# Fitting a nanobody to an Asgard CRM domain

A glycine sat in a helix at this binding site, and with no side chain of its own, it left the backbone open to an approaching binder. The target was a CRM domain-containing protein from the Asgard group, and the binder was a 124-residue nanobody.

Target sequence: MKNDKDSVRIKITWQEPALMQIGKGGVSANIIEEAKRLLKKHQYMKVRILRSALGDSTKGDLLSSLCQKTGAKLDGFRGNTAVIYKTRQMQAFQ

Starting nanobody: QVQLVESGGGLVQPGGSLRLSCAASGFDIDFYVLAWFRQAPGKEREGVSWLEGWNDDTTYVDSVKDRFTISRHNANNTVYLQMNMLKPEDTAIYYCAASDADGSDYGESAFLYWGQGTQVTVSS

Computed backbone of the complex, before any changes:
Amino acid sequence: MKNDKDSVRIKITWQEPALMQIGKGGVSANIIEEAKRLLKKHQYMKVRILRSALGDSTKGDLLSSLCQKTGAKLDGFRGNTAVIYKTRQMQAFQ
Amino acid sequence: QVQLVESGGGLVQPGGSLRLSCAASGFDIDFYVLAWFRQAPGKEREGVSWLEGWNDDTTYVDSVKDRFTISRHNANNTVYLQMNMLKPEDTAIYYCAASDADGSDYGESAFLYWGQGTQVTVSS
């Protein structure tokens, strides 16, 4: 299925500050609800992952969990930041 | 429960082809860098090819460029290495590996998950 991401919005999103960060507690219920709210409003966002969010997990597992539970897709990650997105078309299929 | 299982190795004549498979379980390859490493007799293990699971960008060492192709199939969470124009120098144990690095460090120490390896032998 084509994910309809906008390459211009992705580029801008990488250049903007992270809209949220994930720390101790990891991908908690509160983090999931905040991410859903931000994705509904912005569709594209950068997220910062603090070392304390990982515990014995990996960045890959953390981001997989976040994306599965919010319905977002991953654009990529750079260092301790990642860009995820959920376009309006993707949200219409919820 | 993370597991990488390689298959497809074997004995092949110079100039021949093989396709290696790496079935991943316990994690989603879309969120990792996938790689093939190889270790020839008496040598250190070396990286061969890398694929970023989220965008399908690929990287190859010069010695295999234009002969080897790394790819993946999301429906079965599997990574492949198509090896063409094989040479005796390609004889090695080939390992599948995965990393949550961002593609800035493709070295062996950046890789978290490893398969057990599959033998490829190129001989007359």

Residues are numbered sequentially along each chain, without an antibody numbering scheme. All structures and binding outcomes here came from computation, and none was measured.

That glycine, target Gly60, belonged to a helical stretch including Lys59, Asp61, Leu63, Ser64 and Cys67. Beside it ran a strand from Leu74 to Arg78, with Thr58 and Gly79 in adjoining loops. The nanobody met this surface with Phe31 and Tyr32 from CDR1, Trp54 from CDR2, and Asp100, Asp102 and Leu112 from CDR3.

A script chose the substitutions. Each mutant was built on and compared with the template, meaning the leading design at that point.

## Trp54Phe/Asp100Asn

Trp54Phe/Asp100Asn was predicted to bind far more weakly. Binder Trp54 had covered the target strand from Leu74 to Phe77, while Asp100 lay against Thr58 and Lys59 and hydrogen-bonded to the Lys59 backbone. Phenylalanine offers less ring surface and asparagine lacks the negative charge, so either could have mattered. The mutant had no reliable placement on the target, leaving its new contacts unknown.

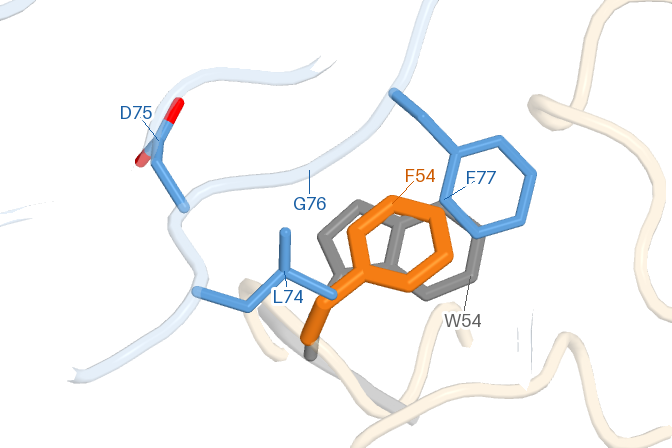
Trp54Phe beside target Leu74, Asp75, Gly76 and Phe77, with the old side chain gray, the new one orange and target residues blue. Only one of the repeated predictions is pictured each time, with dashes for its possible hydrogen bonds; a bond that most other predictions lack is treated as absent in the text.

## Phe27Tyr/Tyr32Ile/Asp102Asn

Phe27Tyr/Tyr32Ile/Asp102Asn brought a large predicted loss. Binder Phe27 had only grazed target Asp61, but Tyr32 had rested on Gly60 and hydrogen-bonded to Thr58 and Asp61, which isoleucine's side chain cannot do. Asp102 had contacted target Phe77, Arg78 and the Gly79 backbone. No convincing complex emerged, and the three effects could not be separated.

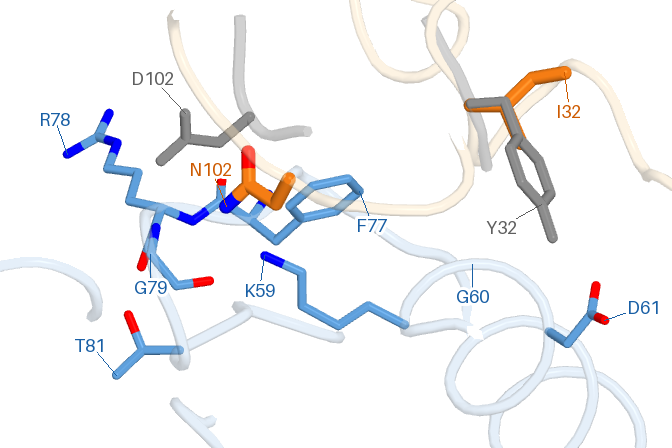
Asp102Asn and Tyr32Ile overlaid on the earlier pose, near target Gly60, Asp61, Phe77 and Arg78.

## Phe31Trp/Tyr32Phe

Phe31Trp/Tyr32Phe was predicted to impair binding severely. Binder Phe31 had nestled between helix and strand, against target Gly60, Leu63, Ser64, Cys67 and Leu74. Tryptophan may have been too bulky for that largely nonpolar patch, while phenylalanine at 32 removed a hydrogen-bonding hydroxyl. Despite keeping both positions aromatic, the mutant did not dock dependably.

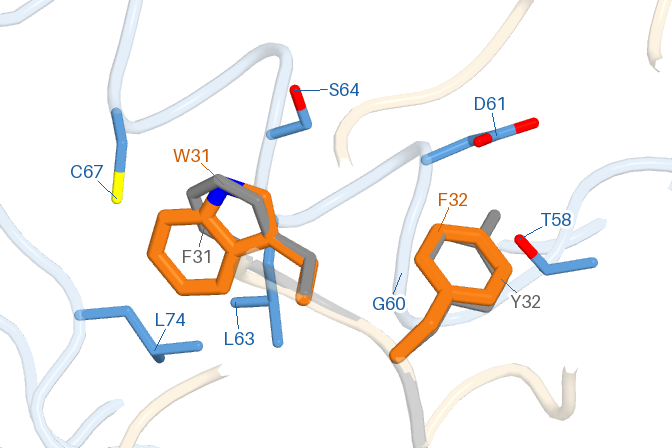
Phe31Trp and Tyr32Phe overlaid on the earlier pose, with target Thr58, Gly60, Asp61, Leu63 and Leu74.

## Phe31Met/Tyr113Trp

With Phe31Met/Tyr113Trp, predicted binding became much weaker. Methionine kept binder position 31 hydrophobic but replaced a rigid ring with a flexible chain, perhaps a poorer match for target Leu63 and Leu74. Tyr113 in CDR3 had only brushed target Thr58 and Asp61, though a larger ring there could also have interfered. The binding geometry was uncertain.

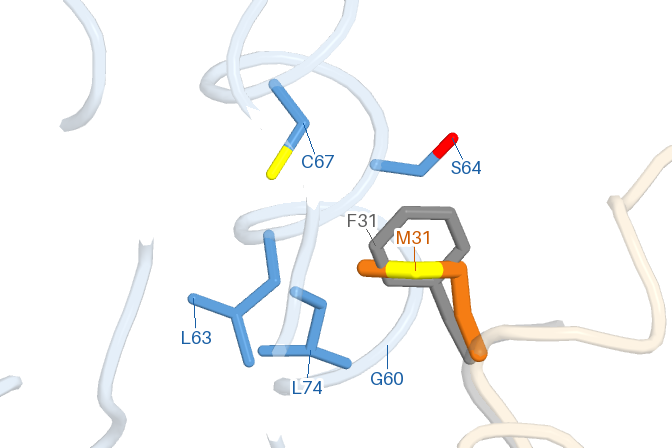
Phe31Met overlaid on the earlier pose, among target Gly60, Leu63, Ser64, Cys67 and Leu74.

## Asp30Gly/Ala101Val

Asp30Gly/Ala101Val was predicted to improve binding, and it became the template. Binder position 30 in CDR1 stayed in faint contact with target Leu74. In CDR3, Val101 skimmed both Lys59 and Phe77, where alanine had reached only Phe77. Extra nonpolar surface or a less charged CDR1 may have helped, but such light contacts explained little.

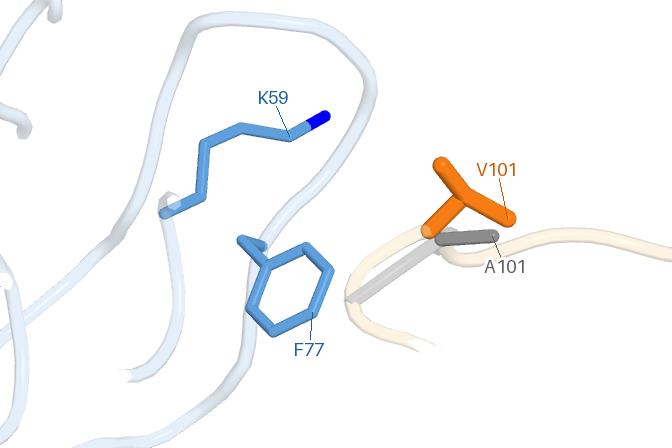
Ala101Val beside target Lys59 and Phe77.

## Phe31Asn/Tyr32Thr/Leu112Asn

A steep predicted loss followed Phe31Asn/Tyr32Thr/Leu112Asn. The two CDR1 rings that had covered the target helix around Gly60 became short polar side chains, probably unable to fill the same space. Binder Leu112, initially settled against target Thr58, had only a marginal contact with it by then. No clear bound arrangement remained.

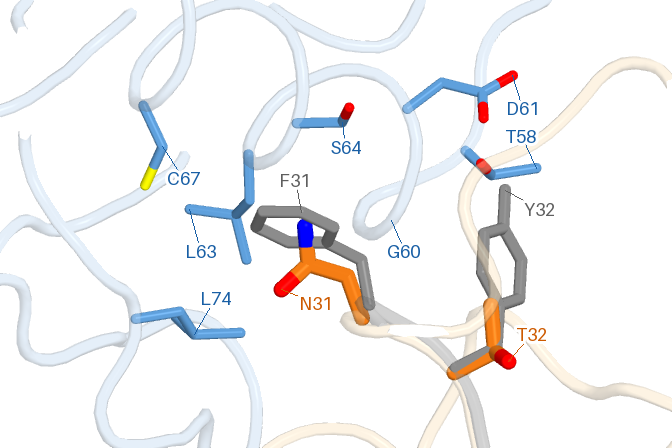
Phe31Asn and Tyr32Thr overlaid on the earlier pose, facing target Thr58, Gly60, Asp61, Leu63 and Leu74.

## Asp100Met/Asp102Tyr

Asp100Met/Asp102Tyr was predicted to bind much more weakly. The binder's two aspartates had hydrogen-bonded to the target backbone, Asp100 at Lys59 and Asp102 at Gly79. Carboxylates suit exposed backbone NH groups and a neighborhood containing Lys59 and Arg78. Larger, uncharged replacements plausibly spoiled that match, though the model gave no trustworthy complex to inspect.

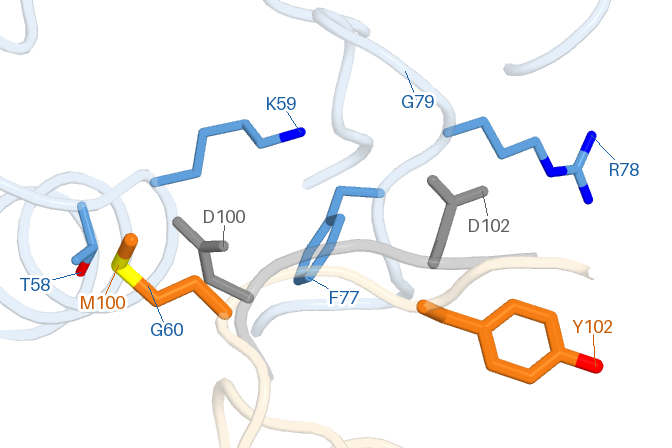
Asp102Tyr and Asp100Met overlaid on the earlier pose, near target Thr58, Lys59, Phe77, Arg78 and Gly79.

## Asp28Glu/Gly30Ile/Tyr32Arg

For Asp28Glu/Gly30Ile/Tyr32Arg, the result was a large predicted loss. Binder Asp28 and Gly30 had sat at the fringe, just reaching target Ser64 and Leu74 respectively. Tyr32, with its hydrogen bonds and its ring over Gly60, had more to lose, but with three changes and an unresolved placement it was only a suspect.

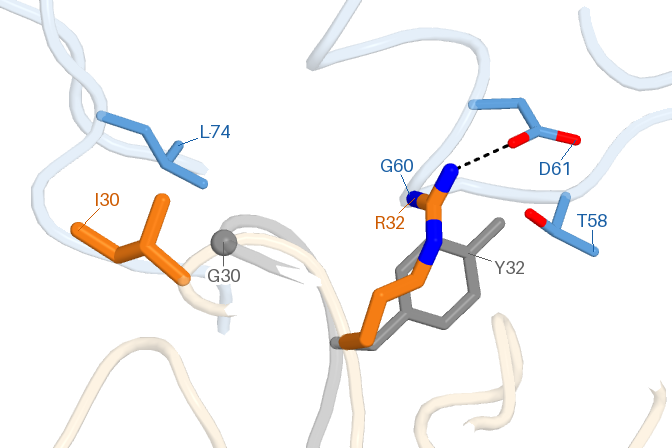
Tyr32Arg and Gly30Ile with target Thr58, Gly60, Asp61 and Leu74.

## Val101Arg

Val101Arg was predicted to bind more tightly and was carried forward. Like valine, the binder's arginine made only glancing contact with target Lys59 and Phe77. The gain belonged to this lone substitution, but the contacts did not explain it, and a positive charge near Lys59 was no obvious match.

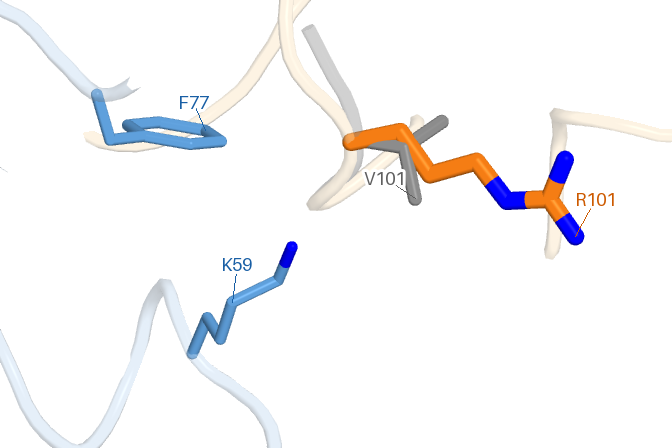
Val101Arg next to target Lys59 and Phe77.

## Asp100Leu/Arg101Ser

Asp100Leu/Arg101Ser was predicted to impair binding greatly. Leucine at binder position 100 is close to aspartate in size, but its side chain cannot accept a hydrogen bond from the target's Lys59 backbone. Serine also undid the arginine just gained, so both may have contributed. The mutant settled into no credible pose.

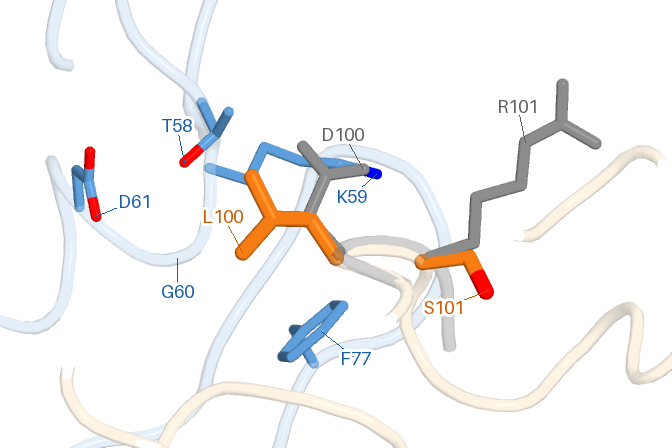
Asp100Leu and Arg101Ser overlaid on the earlier pose, by target Thr58, Lys59, Gly60 and Phe77.

## Val33Ile/Arg101Tyr

Val33Ile/Arg101Tyr gave a predicted loss, and the arginine template stayed. Binder Tyr101 only grazed target Phe77 and no longer reached Lys59. Position 33 in CDR1 made no lasting target contact as either valine or isoleucine, so any effect there was probably indirect, perhaps through the positioning of nearby loops.

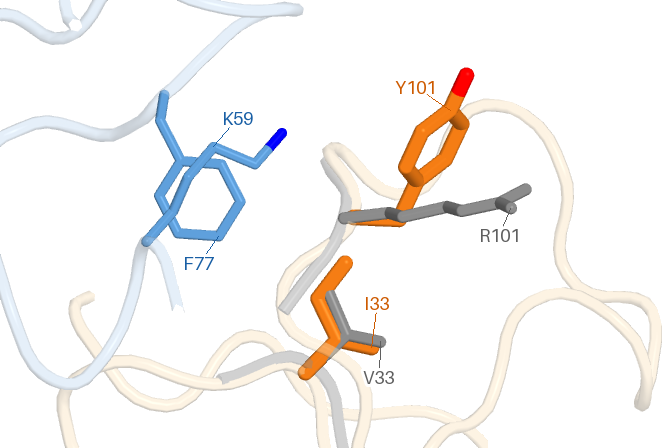
Arg101Tyr and Val33Ile, with target Lys59 and Phe77.

## Ser99Ala/Arg101Tyr

Ser99Ala/Arg101Tyr was predicted to improve binding and took over as the template. This time binder Tyr101 lay against target Phe77, Arg78 and Gly79, a stretch well suited to a flat ring, and formed a backbone hydrogen bond with Lys59. Asp100 gained a hydrogen bond to the Gly60 backbone. Meanwhile, Asp102 gave up its packing with Phe77 and Arg78, and Trp54 its packing with Asp75.

Position 99 in CDR3 had no persistent target contact before or after. Since the same tyrosine had fared differently alongside Val33Ile, its fit apparently depended on the residues supporting it.

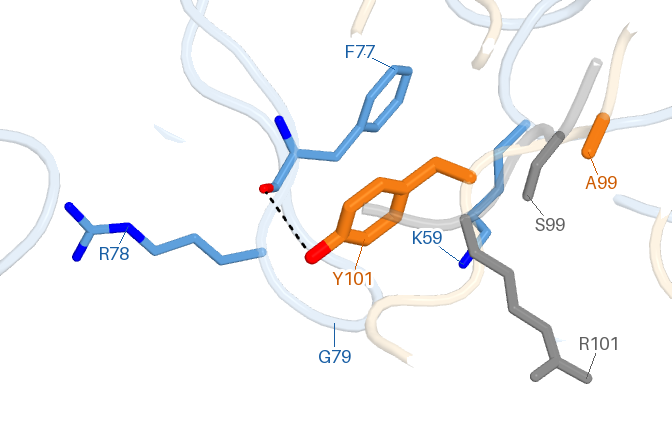
Arg101Tyr and Ser99Ala, with target Lys59, Phe77, Arg78 and Gly79.

## Asp100Tyr/Tyr101Phe

Predicted binding was far weaker for Asp100Tyr/Tyr101Phe. Binder Asp100 had been hydrogen-bonding to the backbone of target Lys59 and Gly60, a snug arrangement that a bulky tyrosine was unlikely to reproduce. Phe101 kept the ring but dropped the hydroxyl. Without a dependable complex, the cost of that smaller change remained unknown.

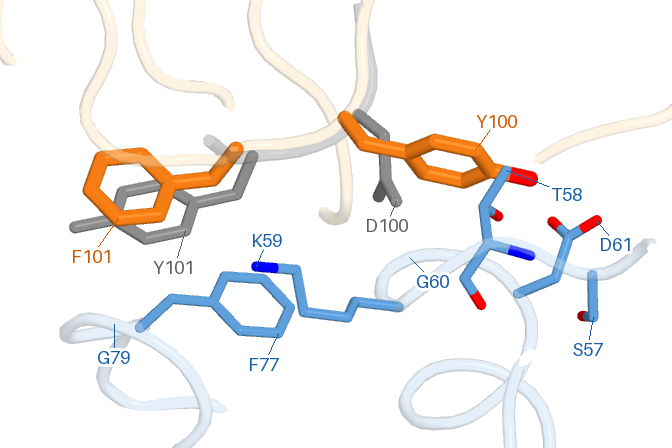
Tyr101Phe and Asp100Tyr overlaid on the earlier pose, near target Thr58, Lys59, Gly60, Phe77 and Gly79.

## Phe27Tyr/Trp54Tyr/Asp100Glu

Phe27Tyr/Trp54Tyr/Asp100Glu produced a major predicted loss. Binder Phe27 was peripheral, but Trp54 had spanned target Leu74, Gly76 and Phe77, where tyrosine would offer a smaller ring. Glutamate kept the charge at 100 while adding a carbon, possibly overshooting the target backbone. These conservative changes together left the docking ambiguous.

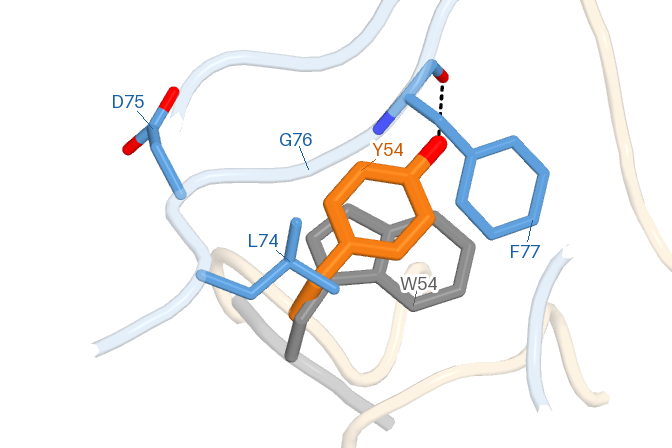
Trp54Tyr beside target Leu74, Asp75, Gly76 and Phe77.

## Val33Ile/Asp102Ser

Val33Ile/Asp102Ser was predicted to bind far more weakly, with no well-defined complex. Binder Val33 had no consistent target contact, and Asp102 by then only brushed target Lys59. The contacts therefore did not account for so large a drop.

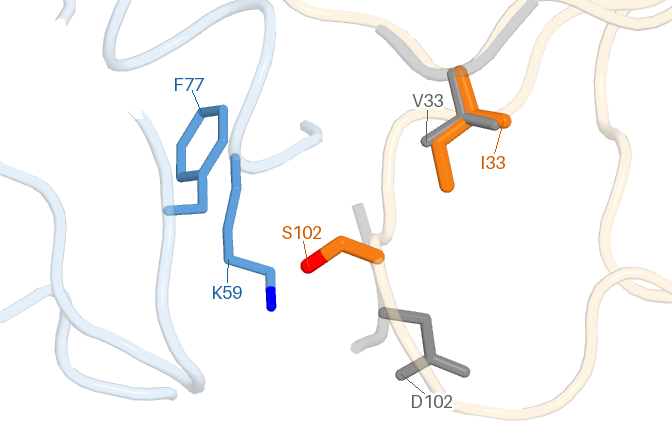
Asp102Ser and Val33Ile overlaid on the earlier pose, with target Lys59 and Phe77.

## Tyr32Arg

On its own, Tyr32Arg was predicted to impair binding sharply. Arginine might in principle have paired with target Asp61, yet no reliable bound structure appeared. Binder Tyr32 had combined a ring over Gly60 with hydrogen bonds to Thr58 and Asp61. The site probably needed both features, which would also fit the losses in mutants carrying isoleucine, phenylalanine or threonine there.

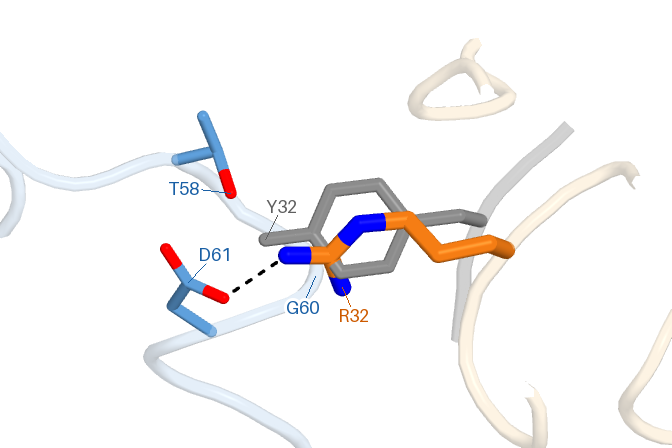
Tyr32Arg facing target Thr58, Gly60 and Asp61.

## Asp57Thr/Asp102Ser/Leu112Lys

Asp57Thr/Asp102Ser/Leu112Lys delivered a predicted gain and became the template. Binder position 57 in CDR2 remained off the interface, while 102 and 112 lost their faint contacts with target Lys59 and Thr58. The binder became less negative, but no new contact explained the gain, and no single substitution could claim it. Ser102 was evidently tolerable here, which cast suspicion on Val33Ile in the earlier pairing.

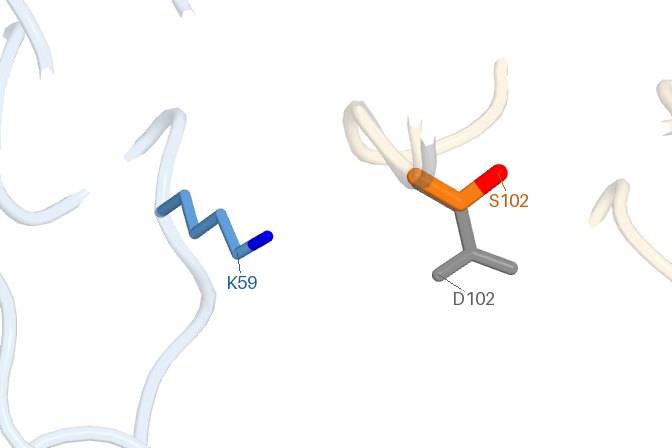
Asp102Ser near target Lys59.

## Gly30Asp/Asp100Glu

Gly30Asp/Asp100Glu was predicted to bind much more weakly and had no convincing placement. Binder position 30, at the edge of target Leu74, merely returned to its starting residue. That made Glu100 the likelier cause, since its extra length could have disrupted the hydrogen bonds to the Lys59 and Gly60 backbone.

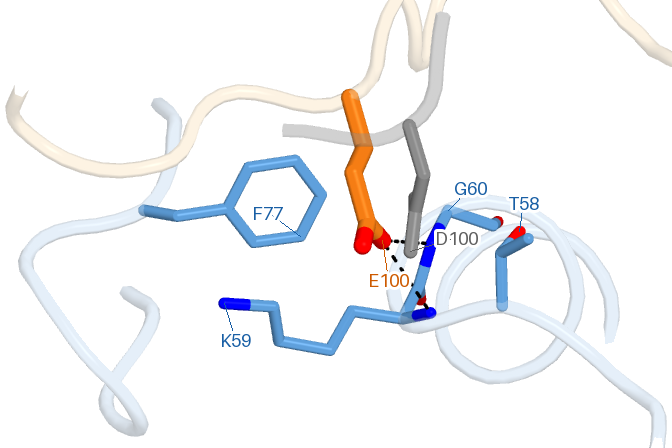
Asp100Glu with target Thr58, Lys59, Gly60 and Phe77.

## Phe27His/Phe31Ile

Phe27His/Phe31Ile led to a large predicted loss and an uncertain complex. Branched isoleucine may have fitted poorly where binder Phe31 had lain among target Leu63, Cys67 and Leu74. Phe27 had scarcely reached target Asp61, but histidine there could have altered the shape of CDR1.

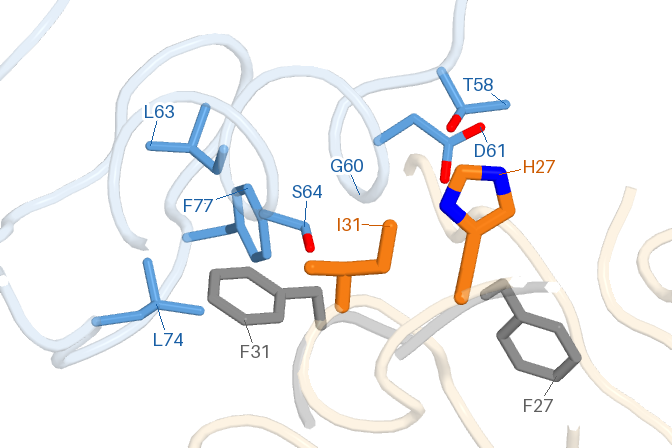
Phe31Ile and Phe27His overlaid on the earlier pose, near target Gly60, Asp61, Leu63, Ser64 and Leu74.

## The final design and what the target wants

The best design overall carried Asp30Gly/Asp57Thr/Ser99Ala/Ala101Tyr/Asp102Ser/Leu112Lys. It was predicted to bind far more tightly than the starting nanobody, with a confidently modelled interface.

Final nanobody: QVQLVESGGGLVQPGGSLRLSCAASGFDIGFYVLAWFRQAPGKEREGVSWLEGWNDTTTYVDSVKDRFTISRHNANNTVYLQMNMLKPEDTAIYYCAAADYSGSDYGESAFKYWGQGTQVTVSS

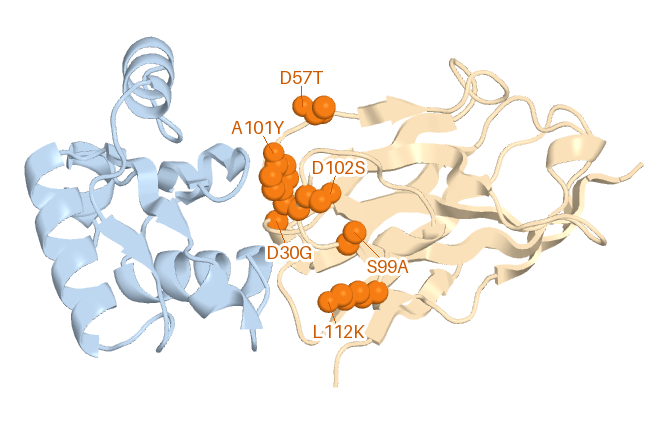
The whole final complex, with the target pale blue, the binder pale orange and side chains that differ from the start as orange spheres.

The predictions favored three aromatic residues from the binder's first two loops. Phe31 filled the patch around target Leu63, Cys67 and Leu74. Tyr32 covered Gly60 and hydrogen-bonded to Thr58 and Asp61, and Trp54 spread its broad ring over Leu74, Gly76 and Phe77.

In CDR3, they favored a short carboxylate at position 100 to meet the backbone of target Lys59 and Gly60. Next to it, in the presence of Ala99, Tyr101 lay along Phe77, Arg78 and Gly79 and hydrogen-bonded to the Phe77 backbone in the final model.

The predictions argued against replacing binder Phe31, Tyr32, Trp54 or Asp100, even with close chemical relatives. Every mutant that did so had a large predicted loss, although only Tyr32 was tested alone. Val33Ile also looked risky. The favored approach was to keep those four anchors and vary position 101 and the residues around the edge of the interface.